Fitting a nanobody to a mixed surface on a toxin

A surface that mixes acidic side chains, hydrophobic patches and an exposed strand is an awkward thing to bind. Charges and backbone groups need partners to replace the water they lose, while the hydrocarbon beside them needs a close fit. Here the surface belongs to a toxin, and the binder is a nanobody. All structures and changes in binding described below are computed, and none has been checked by experiment.

The toxin sequence: MIKFEFDENKSRSNLEKHGIDFHTAQGLWNDSDLIEIPANTSDEPRYLVVGLLNGKHWSGVITYRGTNIRIISVRRSRKAEVSLYESA

The starting nanobody: QVQLVESGGGSVQAGGSLRLSCAASGSTFSDLVIGWFRQAPGKEREGVAALRVSSGVGYYANSVKGRFTVSLDNAKNTVYLQMNSLKPEDTALYYCAASNEEIISFLREKSYNYWGQGTQVTVSA

In silico complex, binder last:
């Protein structure tokens, strides 16, 4: 199964700022309609994932570390991101 | 243009295992996302599992989590679907699909623009 990694301090600050920690955000990968969009990066490729969790759309910034998914940040999806999710 | 050749289908009793193979050619393998889809008689085709080749990370439908595993062999440009603990409900025509698109929904067939011919998997009670 998918293994996740992240910085615990960033997970806690993400909860304070955006209302979700990275433990809860792992539930996005249960959404069979999850989409992945390449993000602009110079070194390590990053992706924006958009998915549905607990009735809400969330957008996460991730990178792949071997076969692990590293969660960098998570926030509520913007309107344009929801539109991409629904049109994909 | 990407070409996909599937193999490994067959008949097995419930609780058994099969491994499907999908060999890809015609594009850089590491640029691909490879998906496995299945269609049972009278049902819509559904996503089963997918793998981003560059990372080796697999994505799974809830109905197969813990039983199916995707893997790859870069030397052979091949993705495998290992199917364990098979159930009669897994009986279907299984398709390999590929995408080189920027935006990908791993288990939605709309994201995939190259398709194999399908290989039959039959699981008897």

Residues are numbered sequentially along each chain, without an antibody numbering scheme. At the start, the nanobody's CDR2 loop covers the toxin's I2, W29, Y64, T67 and I69 and reaches the acidic E36. CDR3 runs along the toxin from S32 to P38, pairing with the strand at E36 and meeting another acid, D33. Each new design is compared with the working design, the best one so far, which is initially this starting sequence.

1. Engineered into CDR2, G58E is predicted to loosen binding. The glycine only grazes the toxin's I2, and the glutamate finds no steady partner. It may cost the loop a shape that glycine allows while offering nothing in return. The edit is dropped.

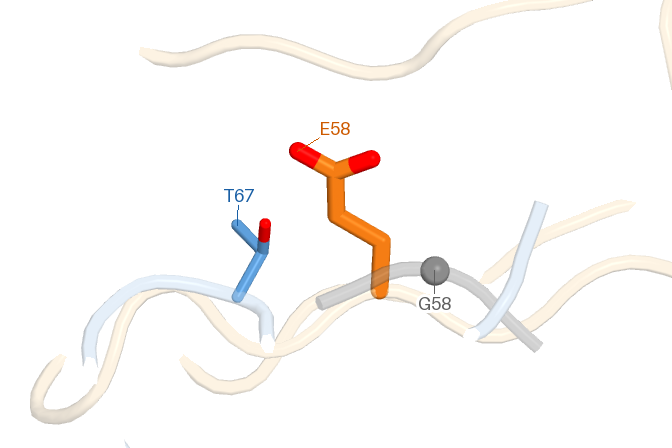
G58E near the toxin's T67, with the old side chain in gray, the new in orange and toxin residues in blue. Dashes in these pictures mark polar contacts in a single prediction; some don't hold up in repeat predictions, and the text doesn't count them.

2. Between the working design and R52E/I104M, the predicted better binder is the working design, by a wide margin. R52 in CDR2 forms a salt bridge with the toxin's E36, while I104 in CDR3 pairs backbone to backbone with that same residue. The variant has no reliable pose. Setting an acid opposite E36 plausibly causes repulsion, but the two edits cannot be separated, and neither is kept.

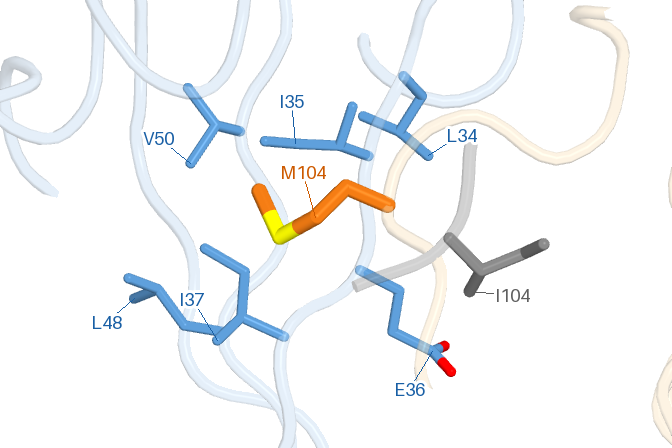
I104M, with the variant overlaid on the earlier pose, beside the toxin's I35, E36 and I37.

3. With G58E/Y59F, the nanobody is expected to hold the toxin less firmly. Y59 in CDR2 lies against the toxin's I2 and W29 and hydrogen-bonds to Y64. Phenylalanine, lacking the hydroxyl, keeps only W29, and E58 merely brushes I2. Since G58E is unfavorable alone, this says little about Y59F. Both are dropped.

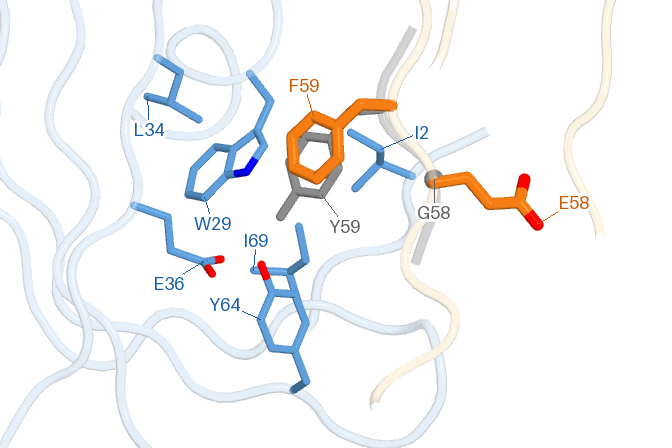
Y59F and G58E, with the toxin's I2, W29 and Y64.

4. The modelled effect of Y59N/E102P is improved binding. N59 gives up the tyrosine's contacts apart from a light touch on the toxin's W29, but the nanobody's framework residues N62 and K65 gain hydrogen bonds to the backbone of N30 and W29, respectively. In CDR3, proline rests on the toxin's P38 as glutamate did. A smaller residue at 59 may let the framework settle closer, and proline may stiffen CDR3 while removing a charge near an acidic surface. Either edit could be responsible, and both enter the working design.

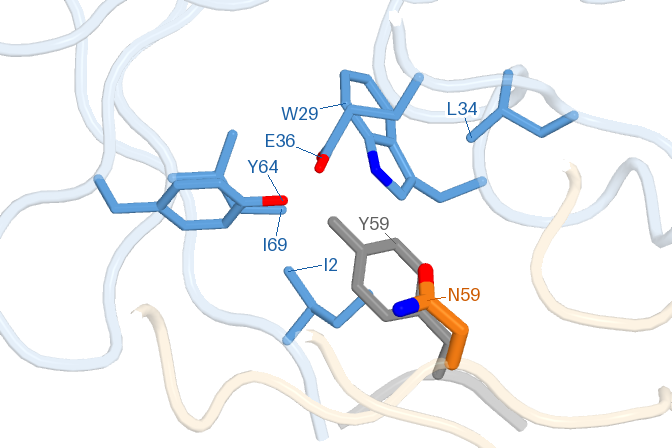
Y59N, with the toxin's I2, W29 and Y64.

5. If the nanobody acquires V57I, the complex is predicted to be much less stable. In CDR2, both valine and isoleucine sit against the toxin's Y64, T67 and I69, so the contacts do not explain the drop. One possibility is that the space is too snug for another carbon. Valine stays.

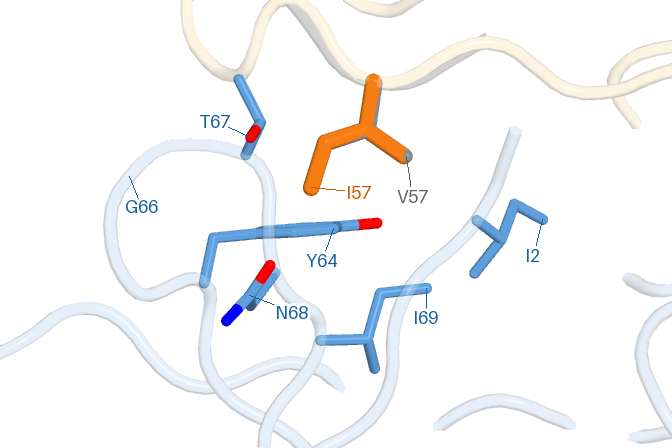
V57I among the toxin's Y64, T67 and I69.

6. The complex bearing R52K is predicted to be far tighter. Lysine preserves the salt bridge to the toxin's E36 and leans on Y64, where arginine in the working design leans on Y47. The nanobody's V57 also picks up the toxin's I2, although R108 loses a hydrogen bond to the A88 backbone. The slimmer lysine may supply the charge while letting CDR2 seat better. R52K is carried forward.

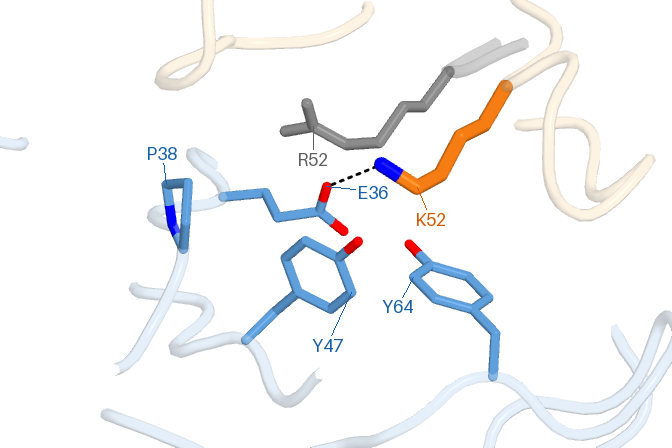
R52K, with the toxin's E36, Y47 and Y64.

7. Introducing S55N weakens predicted binding. Serine and asparagine both contact the toxin's Y64, but the nanobody's nearby V57 loses I2. The larger side chain may nudge CDR2 out of position, so serine is retained.

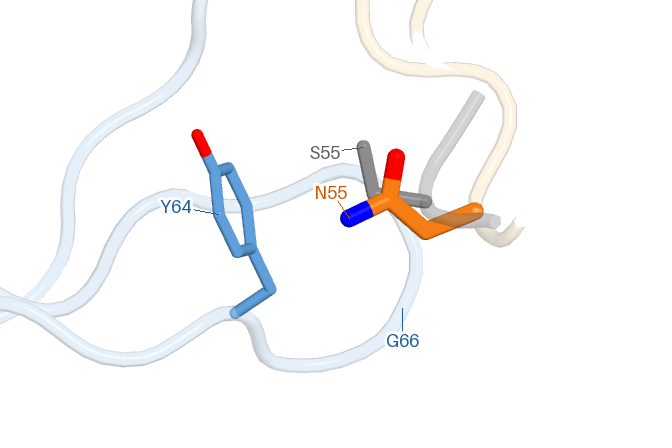
S55N beside the toxin's Y64 and G66.

8. Of the working design and V57L/I103L, the working design is the better predicted binder. L57 reaches the same toxin residues as valine: I2, Y64, T67 and I69. In CDR3, L103 keeps the toxin's I37 but trades I35 for L84. Crowding at 57 would agree with design 5, though the pair leaves the cause open. Neither edit is kept.

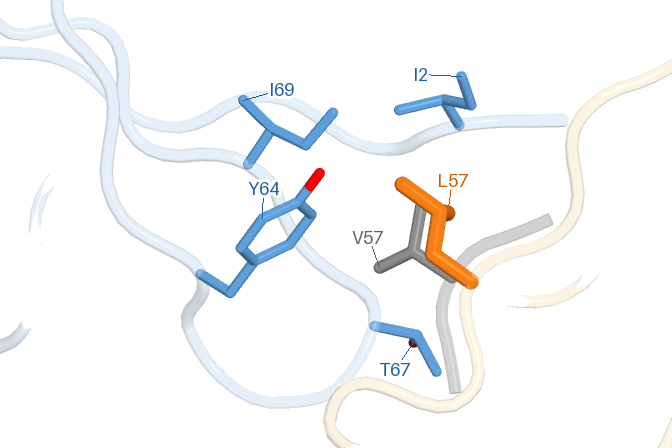
V57L among the toxin's I2, Y64, T67 and I69.

9. With N59L/I103L, the nanobody is expected to hold on about as firmly as before. L59, like asparagine, only skims the toxin. L103 again exchanges I35 for L84, and the nanobody's S105 loses its hydrogen bonds to the toxin backbone at D33 and L34. This hints that V57L is the costlier edit in design 8, unless N59L is masking a penalty here. The working design is unchanged.

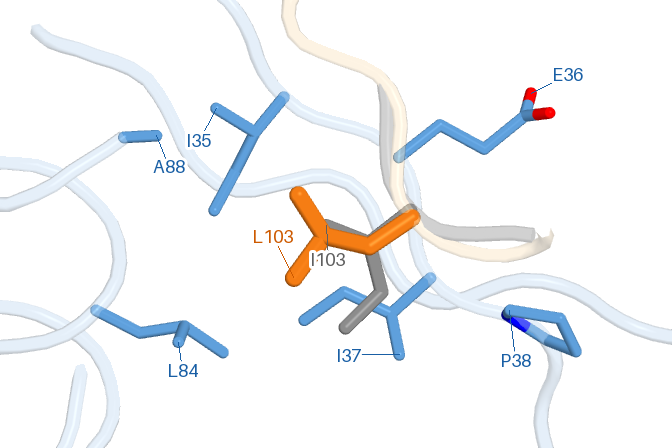
I103L, with the toxin's I35, I37 and L84.

10. The computed effect of I104Y is reduced binding. Tyrosine keeps the backbone pairing with the toxin's E36 and adds packing and another hydrogen bond there, while the nanobody's R108 gains contacts with Y85 and A88. These additions do not account for the loss. Isoleucine branches at its beta carbon and favors an extended backbone, which may matter more for strand pairing. It stays.

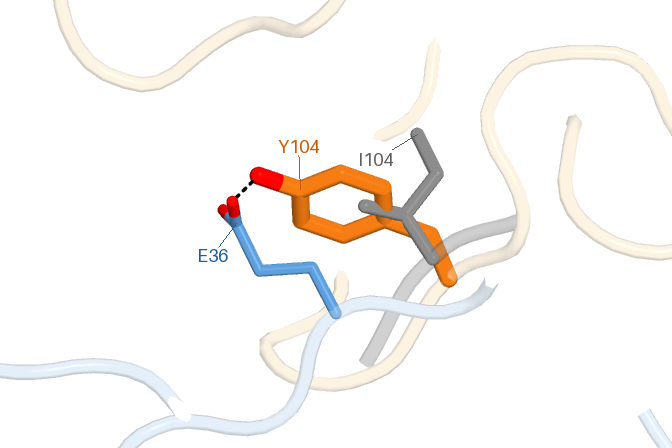
I104Y next to the toxin's E36.

11. Should the nanobody take on R108M, the modelled complex becomes much less stable. This CDR3 arginine lies against the toxin's D33 and forms a salt bridge with it. Methionine rests on A88 instead, and the nanobody's S105 loses its hydrogen bond to the D33 backbone. Leaving the acid without a positive partner is the likely cost, and arginine is retained.

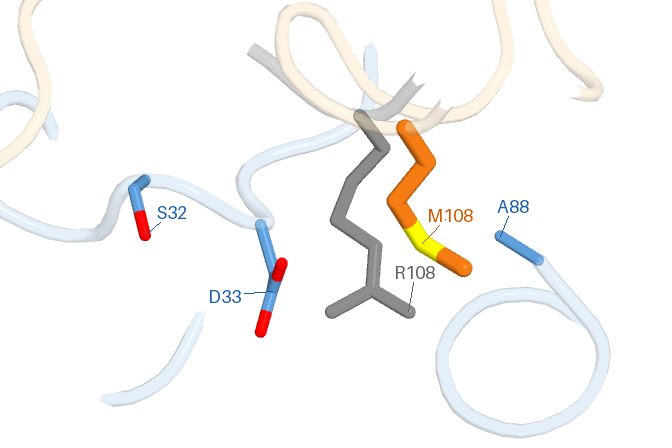
R108M, with the toxin's D33 and A88.

12. The complex with S105K is likely tighter, according to the prediction. In CDR3, serine hydrogen-bonds to the toxin backbone at D33 and L34. Lysine instead packs against D33, I35 and A88, forms a salt bridge with D33, and hydrogen-bonds to the backbone of Y85 and A88. Its long hydrocarbon stem and charged tip appear well matched to a spot where nonpolar side chains border an acid and backbone oxygens. S105K joins the working design.

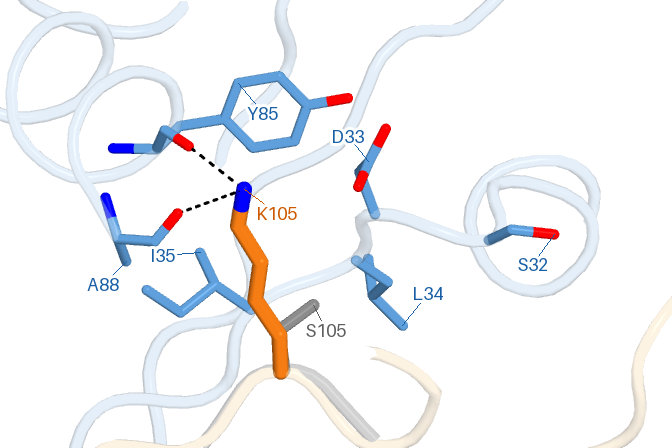
S105K among the toxin's D33, I35, Y85 and A88.

13. Built into the working design, N59R/P102G loosens predicted binding. Where asparagine barely reaches the toxin, R59 packs against W29 and L34 and hydrogen-bonds to the backbone of W29 and D31. G102 has only a glancing contact with the toxin's E36 and P38. Meanwhile the nanobody's N62 and K65 lose their bonds to the toxin backbone, and K105 loses its salt bridge. Arginine may displace the framework, or glycine may slacken CDR3. Both edits are dropped.

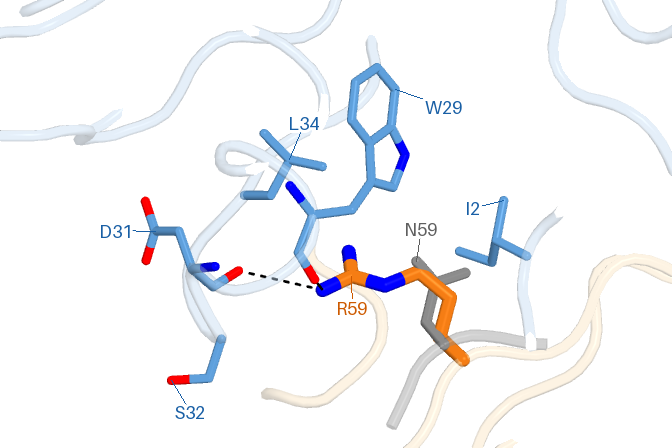
N59R, with the toxin's W29, D31 and L34.

14. Set against P102L/R108L, the working design is by far the better predicted binder. L102 still packs on the toxin's P38, but L108 only brushes A88, and D33 loses its salt bridges to both 108 and K105 of the nanobody. The resemblance to design 11 points toward the missing arginine, although P102L may contribute. Neither is kept.

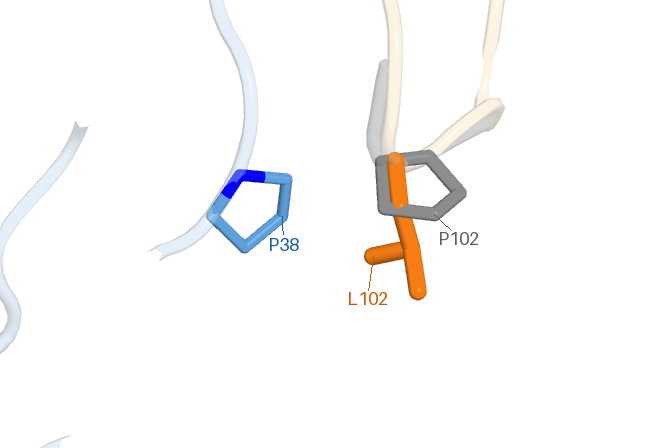
P102L against the toxin's P38.

15. With K105Y, the nanobody is expected to grip less firmly. Tyrosine retains packing on the toxin's I35 but gives up lysine's salt bridge to D33 and its hydrogen bonds to the Y85 and A88 backbone. The nanobody's R108 gains bonds to the toxin backbone, apparently not enough to compensate. Lysine stays, and its advantage over both serine and tyrosine suggests that charge and reach matter together.

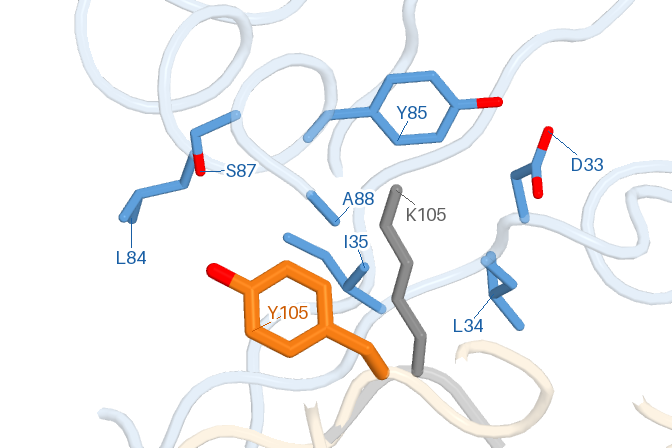
K105Y, with the toxin's D33, I35, Y85 and A88.

16. The predicted effect of I104L is sharply reduced binding. Isoleucine pairs its backbone with the toxin's E36, whereas the leucine variant yields no trustworthy pose, so its contacts cannot be read. These side chains are isomers, and neither leucine nor the tyrosine of design 10 is beta-branched, which supports the idea that branching helps hold the strand. Isoleucine remains.

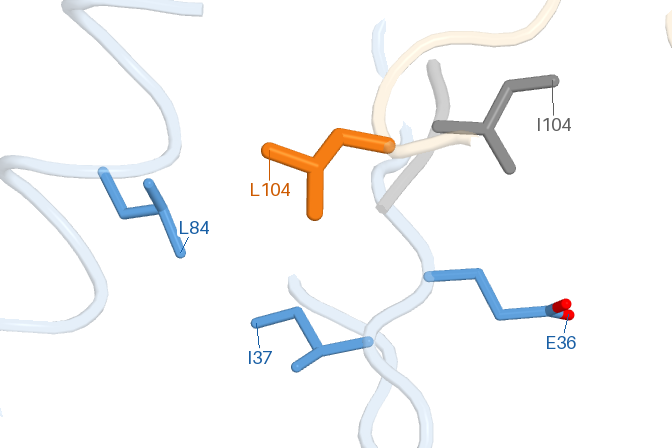
I104L near the toxin's E36 and I37.

17. If the nanobody acquires L107N, the complex is expected to be far less stable. This CDR3 leucine packs on the toxin's S32, while asparagine hydrogen-bonds to the S32 backbone. The nanobody's K105 loses its salt bridge, and N62 and K65 lose their bonds to the toxin backbone. Such scattered losses suggest that leucine helps position the wider interface. The edit is dropped.

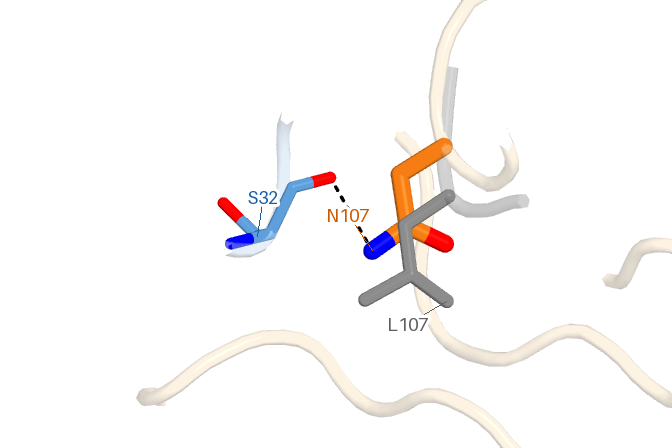
L107N beside the toxin's S32.

The best design overall is design 12, which carries R52K/Y59N/E102P/S105K. It has a confidently modelled interface and is predicted to bind far better than the starting nanobody.

Its sequence: QVQLVESGGGSVQAGGSLRLSCAASGSTFSDLVIGWFRQAPGKEREGVAALKVSSGVGNYANSVKGRFTVSLDNAKNTVYLQMNSLKPEDTALYYCAASNEPIIKFLREKSYNYWGQGTQVTVSA

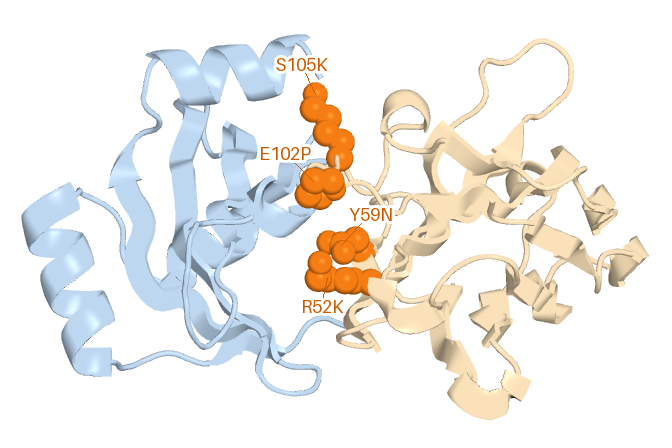
The final complex, with the toxin in pale blue, the nanobody in pale orange and the side chains that differ from the start as orange spheres.

The predictions favor a binder that meets both of the toxin's acids with positive charge. E36 is better served by lysine than arginine at nanobody position 52, and D33 by K105 and R108 together. Between them, I104 pairs with the toxin's strand and appears to need its beta-branched shape. Nonpolar I103, P102 and L107 cover the toxin's I35 and I37, P38 and S32, respectively.

In CDR2, the predictions favor small residues: S55 against the toxin's Y64, V57 among I2, Y64, T67 and I69, and glycine at 58. Asparagine at 59 accompanies framework hydrogen bonds to the toxin's W29 and N30 backbone, though its benefit is never separated from that of P102.

The changes to avoid, on these predictions, are removing the positive partners of D33 or E36, enlarging 55 or 57, putting glutamate at 58, and making 107 polar. Even a swap between similar hydrophobic residues at 57 or 104 can be costly, and extra contacts do not by themselves mean tighter predicted binding.